Client: The target is the primosomal replication protein PriB/PriC domain protein from Enterobacterales.

Target sequence: MSQTQRAILQALYDDYVQAEHAVLKGRSITLNGQSMTMENLAEIRKGREQLARQLQDLTGRRPLYRTARFS

Starting nanobody, numbered sequentially along the chain: QVQLVETGGGLVQAGGSLRLSCAASGSTLSIQVVGWFRQAPGKEREFVATISRIGRSTYYADSVKGRFTISRDNGKNMVYLQMHSLKPEDTAIYYCAAIDYPFRNVGSLYLYWGQGTQVTVSS

Co-folded model of the target and the binder:
């Protein structure tokens, strides 16, 4: 049960990391069936952070790459 | 509504190979096929492999690493599981799974399942 949830969350988390990188380079990318651009960066980051917290709750560890973004 | 159809199952001798396919259709929702799971008689459904959609990062259960390969073709909305070096312990019903919009309360993820395809590995 938790291994299943972890495997799914890890795959989703990795997609958010890739989407964040793409839009920071000025590209657009499809995430969750929606075209995302730099205008969507805050939404992408919020989703990545939420997935990271869910992964931590399942494993008791923070994800391998953690970004602290404030202000 | 999501319809997931698994194909490619069958009877194979130990050491053999099979390729499973998963097609998702019939929905206007944001649906992501996330991977493959299996259930042997009298056991709980277990994780086999997942793949991310954008980066195509793969994750495998320890029991199948090095023998199974997951892949996807986003142009065809297909996810595949290539199985090699099959063992009798791999005998199970194999299900593909999909998730709808992953941010709606991720702590209560709801998976959509197909009807499954039987894989039987004889010794």
């Amino acid at each position: 049960m938790s291994q299943t949830q972890r495997a799914i969350l890890q795959a989703l988390y990795d997609d958010y990391v890739q989407a964040e990188h793409a839009v920071l380079k000025g590209r657009s990318i499809t995430l969750n069936g929606q075209s995302m651009t730099m205008e969507n960066l805050a939404e992408i980051r919020k989703g990545r952070e939420q997935l990271a917290r869910q992964l931590q709750d399942l494993t008791g560890r923070r994800p391998l790459y953690r970004t602290a973004r404030f202000s | 509504q999501v319809q997931l159809v698994e194909t490619g199952g069958g009877l194979v001798q130990a050491g053999g190979s099979l390729r499973l396919s998963c097609a998702a259709s019939g929905s206007t929702l944001s649906i992501q096929v996330v991977g493959w799971f299996r259930q042997a008689p009298g056991k709980e459904r277990e994780f086999v492999a997942t793949i991310s959609r954008i980066g195509r990062s793969t994750y495998y259960a320890d029991s199948v690493k090095g023998r199974f390969t997951i892949s996807r073709d986003n142009g065809k909305n297909m996810v595949y599981l290539q199985m090699h070096s099959l063992k009798p312990e791999d005998t199970a019903i194999y299900y593909c799974a999909a998730i709808d919009y992953p941010f709606r309360n991720v702590g209560s993820l709801y998976l959509y399942w197909g009807q499954g395809t039987q894989v039987t590995v004889s010794s």

Consultant: All structures and binding outcomes here are computed from modelled interfaces, not measured.

Client: For the first round, does T50S make a stronger binder, a weaker one, or no change?

Consultant: A weaker binder, by prediction. The binder's Thr50, in CDR2, rests against target Ala7 and hydrogen-bonds to its backbone. Serine keeps the hydroxyl but lacks the methyl, which may help seat the residue. The variant has no reliably placed complex, so that remains an inference.

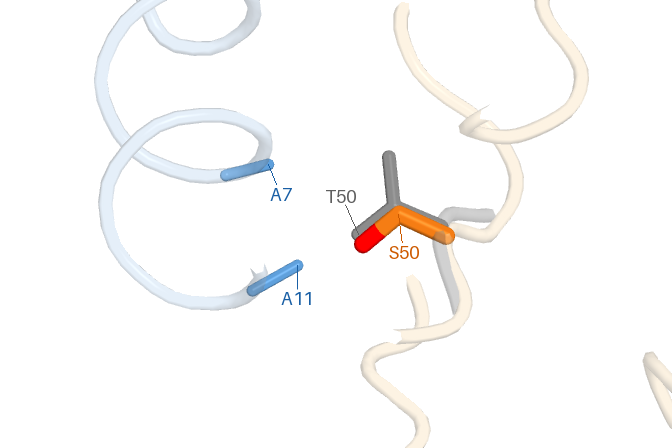
T50S beside target Ala7 and Ala11, with the old side chain gray, the new one orange and target residues blue. In every panel, a dashed line is a polar contact in that particular model; the text counts only contacts that most of the models share.

Client: Should I prioritize S52E?

Consultant: No, predicted binding falls sharply. The binder's small Ser52, in CDR2, lies against target Ala11, and with glutamate no dependable binding arrangement emerges. A longer, negative side chain probably fits poorly so near the helix and the target's acidic Asp14 and Asp15.

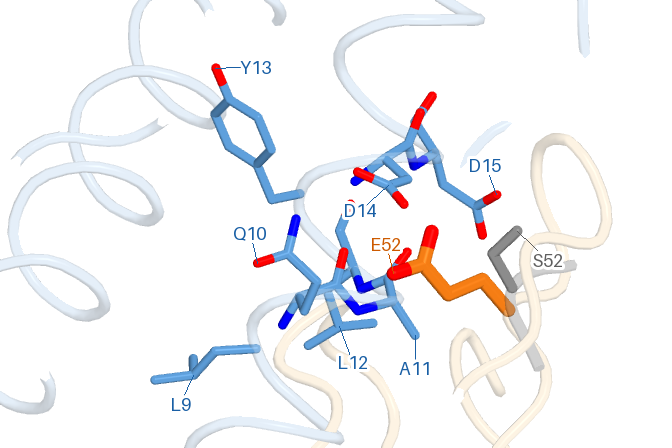
S52E overlaid on the earlier design's pose, beside target Leu9 through Asp15.

Client: Is R53A worth pursuing?

Consultant: Yes, it is predicted to bind better and becomes the running best. This CDR2 position hydrogen-bonds to target Asp15 through its backbone, which alanine does equally well. The binder shifts: its Val33 gains target Ala11 and Leu12, while its Val34 leaves target Ile8. Shedding the long arginine may allow a better fit.

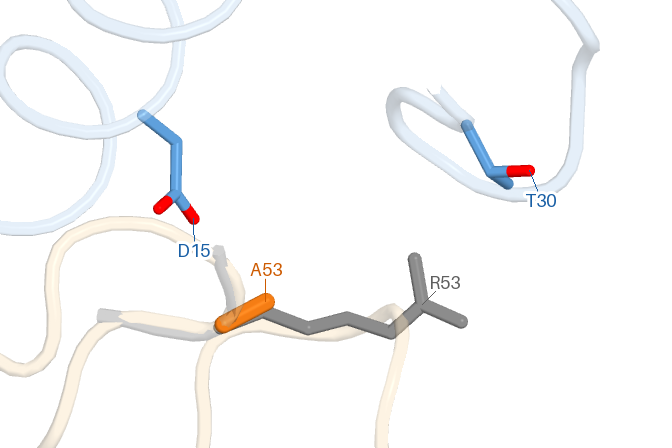
R53A with target Asp15 and Thr30.

Client: How would you rate Q32N?

Consultant: Most likely neutral for predicted binding, so Gln32 stays in the binder's CDR1. Neither amide holds a steady target contact here. The binder's Tyr101 and Val106 lose contacts with target Tyr16, apparently at no net cost.

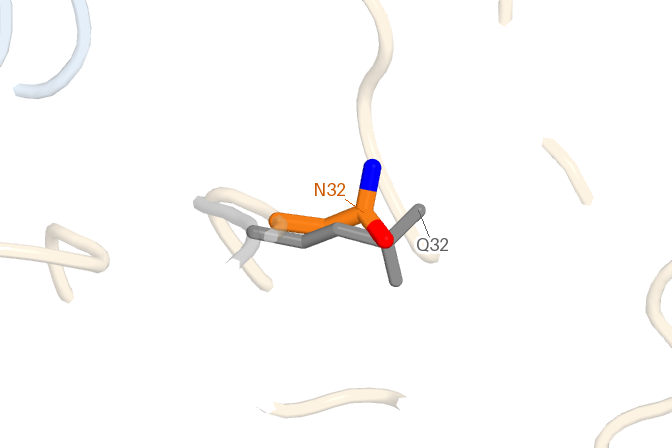
Q32N, with no target residue near enough to draw.

Client: Suppose G55V goes in. Is binding predicted to drop?

Consultant: No, it is predicted to rise, and G55V joins R53A in the running best. Valine keeps this CDR2 position's backbone hydrogen bond to target Asp15 and adds packing against target Asp14 and Gln18, which plausibly helps. The binder also resettles, giving up some contacts while its Gln32 gains hydrogen bonds to target Asp15 and the backbone of target Asn32.

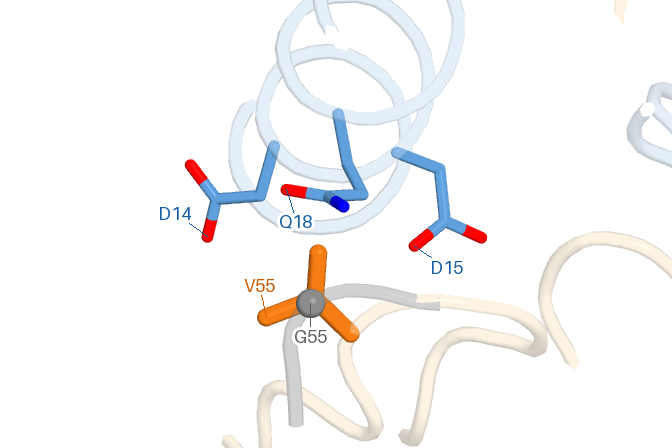
G55V with target Asp14, Asp15 and Gln18.

Client: Does the nanobody bind better with D100R+F103H?

Consultant: No, the prediction is about the same, and neither CDR3 substitution is kept. The binder's Asp100 only grazes target Asn32, and arginine finds no lasting partner. Histidine retains the packing of binder Phe103 on target Glu43 and adds a hydrogen bond to target Tyr16. The two effects could be small or could cancel.

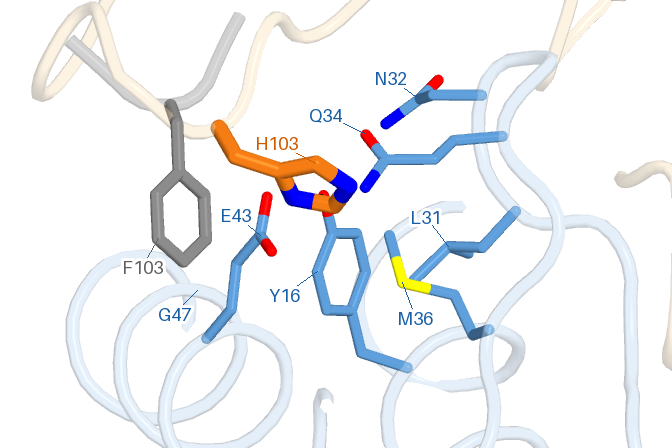
F103H with target residues including Tyr16 and Glu43.

Client: Where does S108A fall: stronger, weaker or unchanged?

Consultant: Unchanged in the predictions, so it is left out. Neither serine nor alanine at this CDR3 position engages the target consistently. The binder's neighboring Gly107 gains a backbone hydrogen bond to target Gln54, without evident benefit.

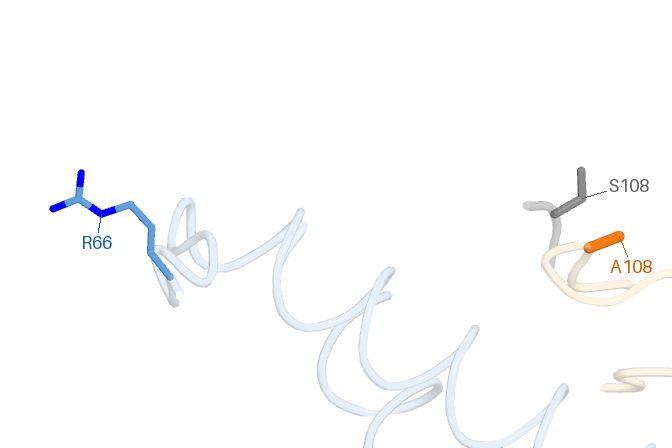
S108A with target Arg66.

Client: Should V55G+Y110R be a priority?

Consultant: No, predicted binding falls a long way. Returning binder position 55 to glycine leaves only glancing contact with target Asp15 and Gln18, and binder Gln32 loses its bond to Asp15. Position 110, in CDR3, has no steady contact with either side chain. The earlier gain from G55V alone implicates the lost valine, though arginine may contribute.

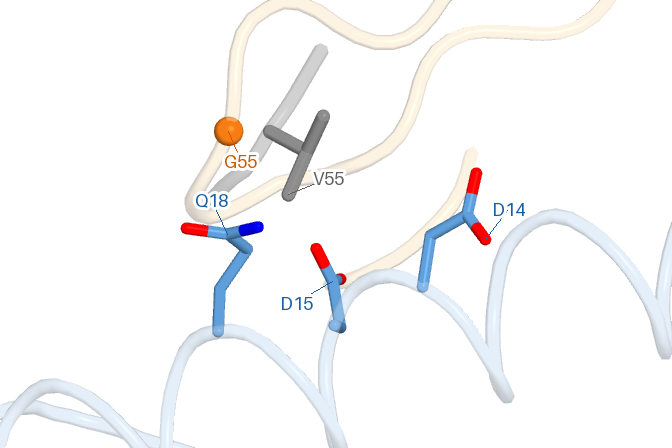
V55G with target Asp14, Asp15 and Gln18.

Client: Is F103D+Y110R worth following up?

Consultant: No, it is predicted to bind worse. The binder's Phe103 lies against target Glu43, whereas aspartate makes no stable contact and may be repelled by that acid. Binder Arg110 again finds no partner, and binder Gln32 loses its hold on target Asp15, Leu31 and Asn32. Neither substitution can be blamed alone.

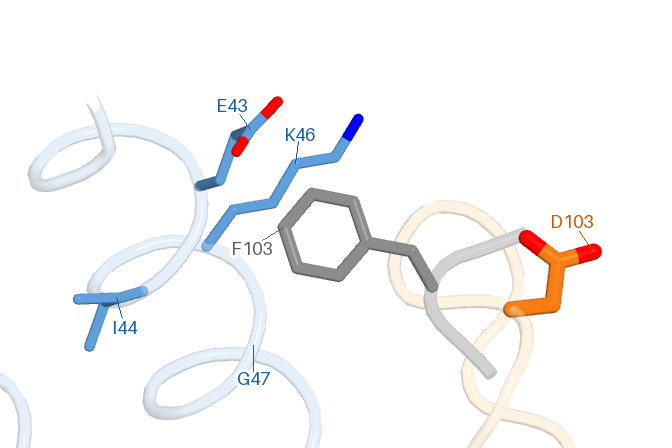
F103D with target Glu43, Ile44, Lys46 and Gly47.

Client: What is your rating of S52L?

Consultant: Most likely very harmful to predicted binding. In the running best, binder Ser52 both touches target Ala11 and hydrogen-bonds to target Asp15. Leucine cannot make that bond, and the complex cannot be placed with confidence. Since uncharged leucine fares as poorly as glutamate, size may be their shared problem.

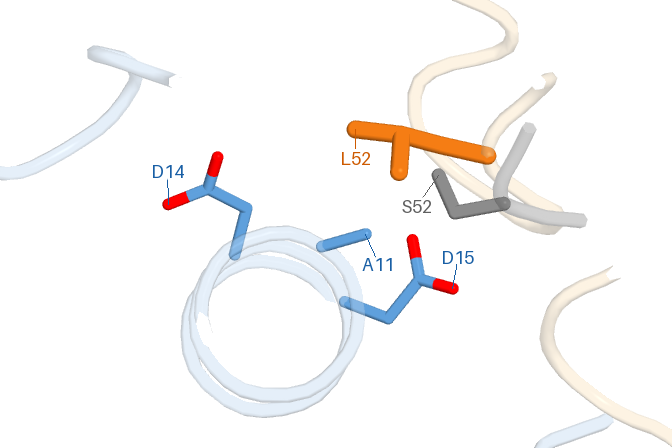
S52L with target Ala11, Asp14 and Asp15.

Client: If L29S+L111F were introduced, would predicted binding drop?

Consultant: No, it is predicted to rise, and both enter the running best. Neither binder leucine has a steady contact at this stage. Ser29, in CDR1, just brushes target Asn32 and Gly33, while Phe111, in CDR3, packs against target Ile8, a natural hydrophobic match. Binder Phe103 also gains target Asn32 and Gln34. The credit belongs to the pair, as neither appears alone.

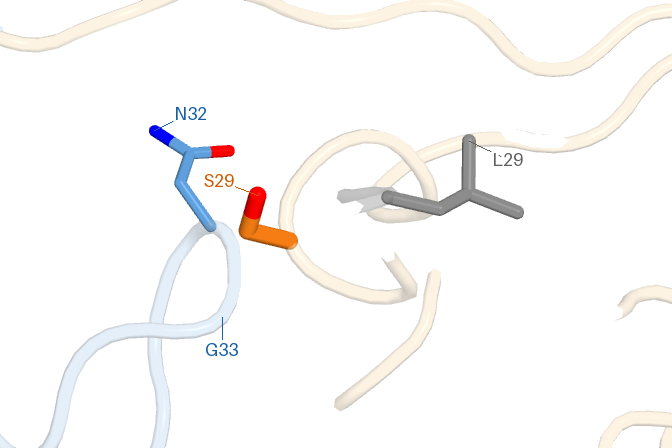
L29S with target Asn32 and Gly33.

Client: Is binding better with Y59K?

Consultant: No, it is predicted to be much worse. The binder's Tyr59, in CDR2, lies across target Ala7, Gln10 and Ala11 and hydrogen-bonds to target Asp14. Lysine forms a salt bridge with Asp14 but loses Ala11. The charge pair apparently cannot replace a broad ring lying along the helix.

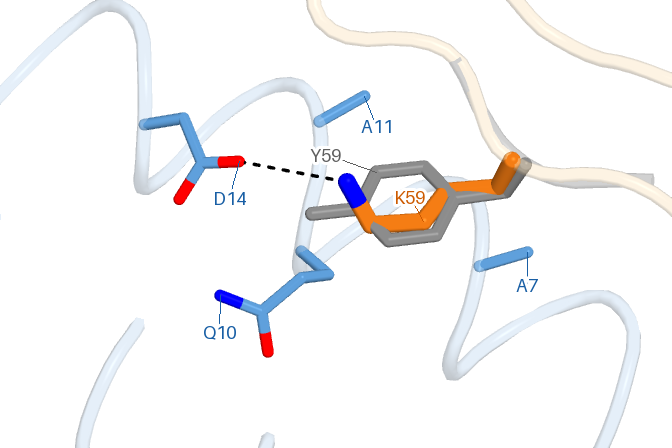
Y59K with target Ala7, Gln10, Ala11 and Asp14.

Client: Would you class S57M as stronger, weaker or no change?

Consultant: Much weaker, by prediction. The binder's Ser57, in CDR2, touches target Asp14 and hydrogen-bonds to it. Methionine keeps the contact but loses the bond, probably leaving the carboxylate with a bulky, nonpolar neighbor in place of a hydroxyl partner.

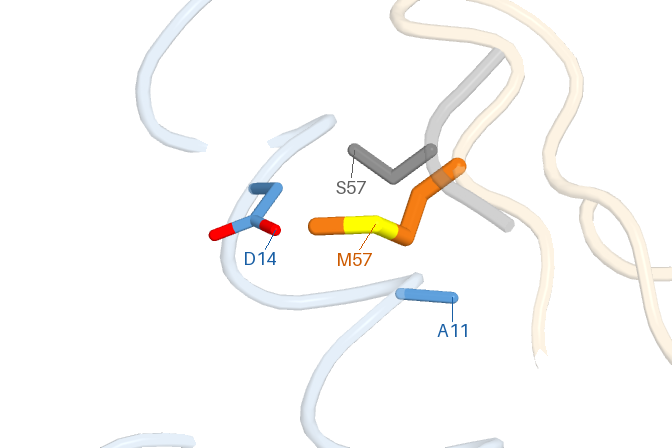
S57M with target Ala11 and Asp14.

Client: Should I put Y59H high on the list to make?

Consultant: No, predicted binding falls steeply. Histidine preserves the packing of binder Tyr59 on target Ala7, Gln10 and Ala11, but loses the hydrogen bond to target Asp14. Together with the lysine result, this suggests the position needs both a ring and a hydroxyl that reaches the acid.

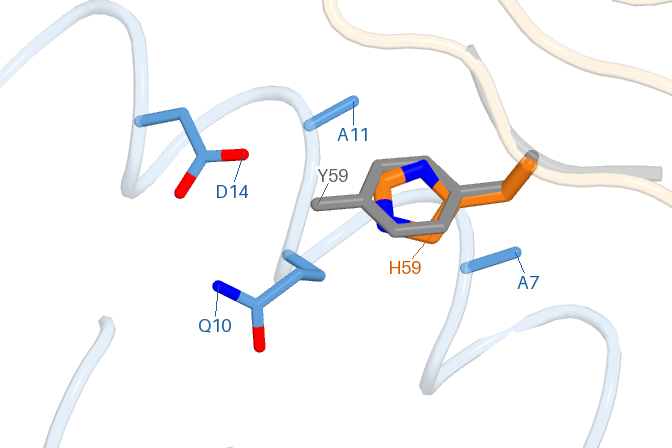
Y59H with target Ala7, Gln10, Ala11 and Asp14.

Client: Does Y101R merit pursuing?

Consultant: No, it is expected to bind worse. The binder's Tyr101, in CDR3, packs among target Leu12, Tyr16 and Leu51, and hydrogen-bonds to target Gln54 and, through its backbone, to target Asn32. Arginine keeps both leucines and Gln54 but loses Tyr16 and Asn32. A flat aromatic ring probably suits this largely hydrophobic site better than a flexible, charged chain.

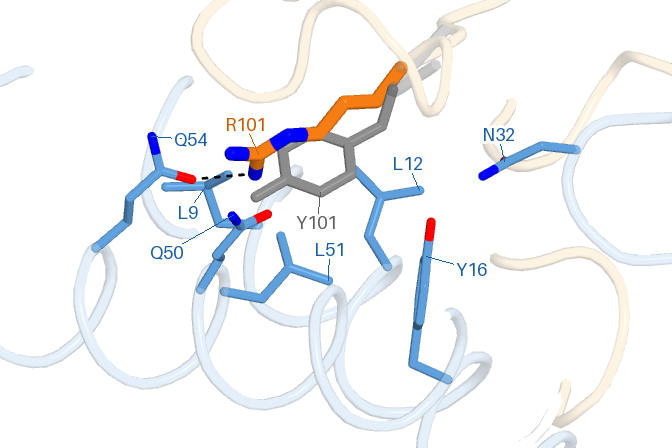
Y101R with target residues including Leu12, Tyr16, Asn32, Leu51 and Gln54.

Client: How does Y59R rate?

Consultant: Most likely very harmful, according to the prediction. Like lysine, arginine trades the hydrogen bond of binder Tyr59 for a salt bridge with target Asp14 and loses target Ala11. Farther off, binder Phe103 leaves target Asn32 and Gln34. Complementary charge again seems a poor substitute for tyrosine's fit.

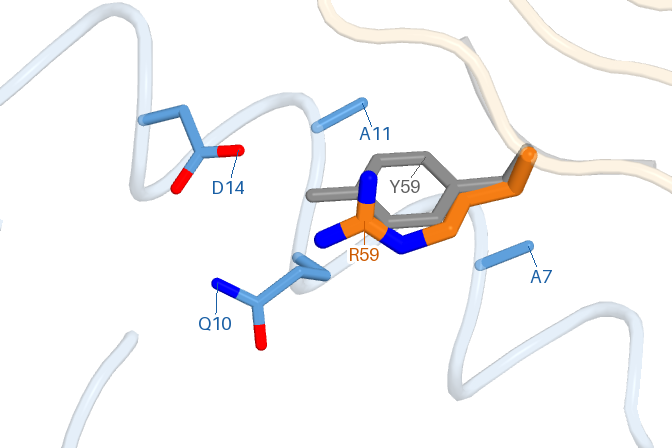
Y59R with target Ala7, Gln10, Ala11 and Asp14.

Client: Assume S52V+F103Y. Does predicted binding drop?

Consultant: Yes, it is predicted to drop heavily. Binder Val52 touches target Ala11 and Asp15 but lacks serine's hydrogen bond. Binder Tyr103 keeps target Tyr16, Leu31 and Glu43 and gains Gly47, but loses Asn32, Gln34 and Met36. The binder shifts, and its Gln32 loses its bonds to target Asp15 and Asn32. Earlier losses at position 52 make valine a suspect, but the pair does not separate the effects.

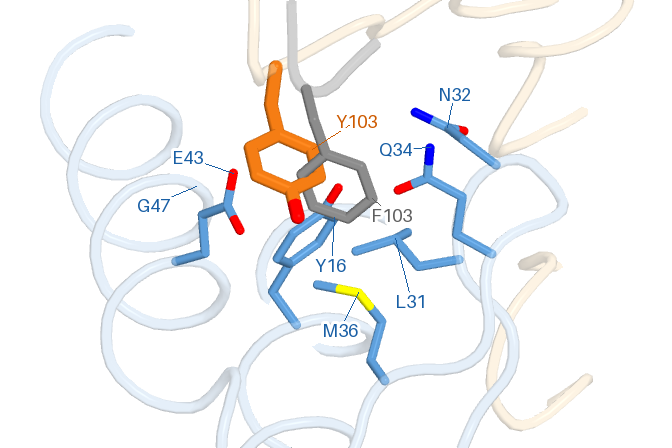
F103Y with target residues including Tyr16, Leu31, Asn32, Gln34, Met36 and Glu43.

Client: Which design comes out best overall?

Consultant: The one carrying L29S+R53A+G55V+L111F. It is predicted to bind far better than the starting nanobody, and its interface is modelled with confidence.

Final sequence: QVQLVETGGGLVQAGGSLRLSCAASGSTSSIQVVGWFRQAPGKEREFVATISAIVRSTYYADSVKGRFTISRDNGKNMVYLQMHSLKPEDTAIYYCAAIDYPFRNVGSLYFYWGQGTQVTVSS

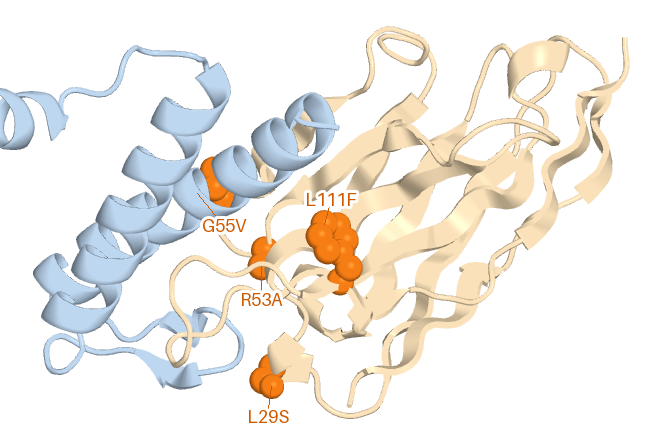
The whole final complex, with the target pale blue, the binder pale orange and side chains that differ from the start as orange spheres.

Client: What does this target want from a binder?

Consultant: The predictions favor surrounding the target's Asp14 and Asp15 with neutral hydrogen-bond donors. In the binder, that means small hydroxyl side chains at Ser52 and Ser57, the backbone of residues 53 to 55, and Gln32. Tyr59 supplies both a ring along the helix and a bond to target Asp14. Alanine is preferred to arginine at binder position 53, valine to glycine at 55, and threonine to serine at 50.

They also favor aromatic coverage from CDR3: binder Tyr101 against target Leu12, Tyr16 and Leu51, and binder Phe103 across target Tyr16, Leu31 and Met36. Binder Phe111 covers target Ile8, though its benefit appears only alongside Ser29.

The predictions argue against larger side chains at binder positions 52 and 57, and against replacing Tyr59 or Tyr101 with a positive residue, even where a salt bridge forms.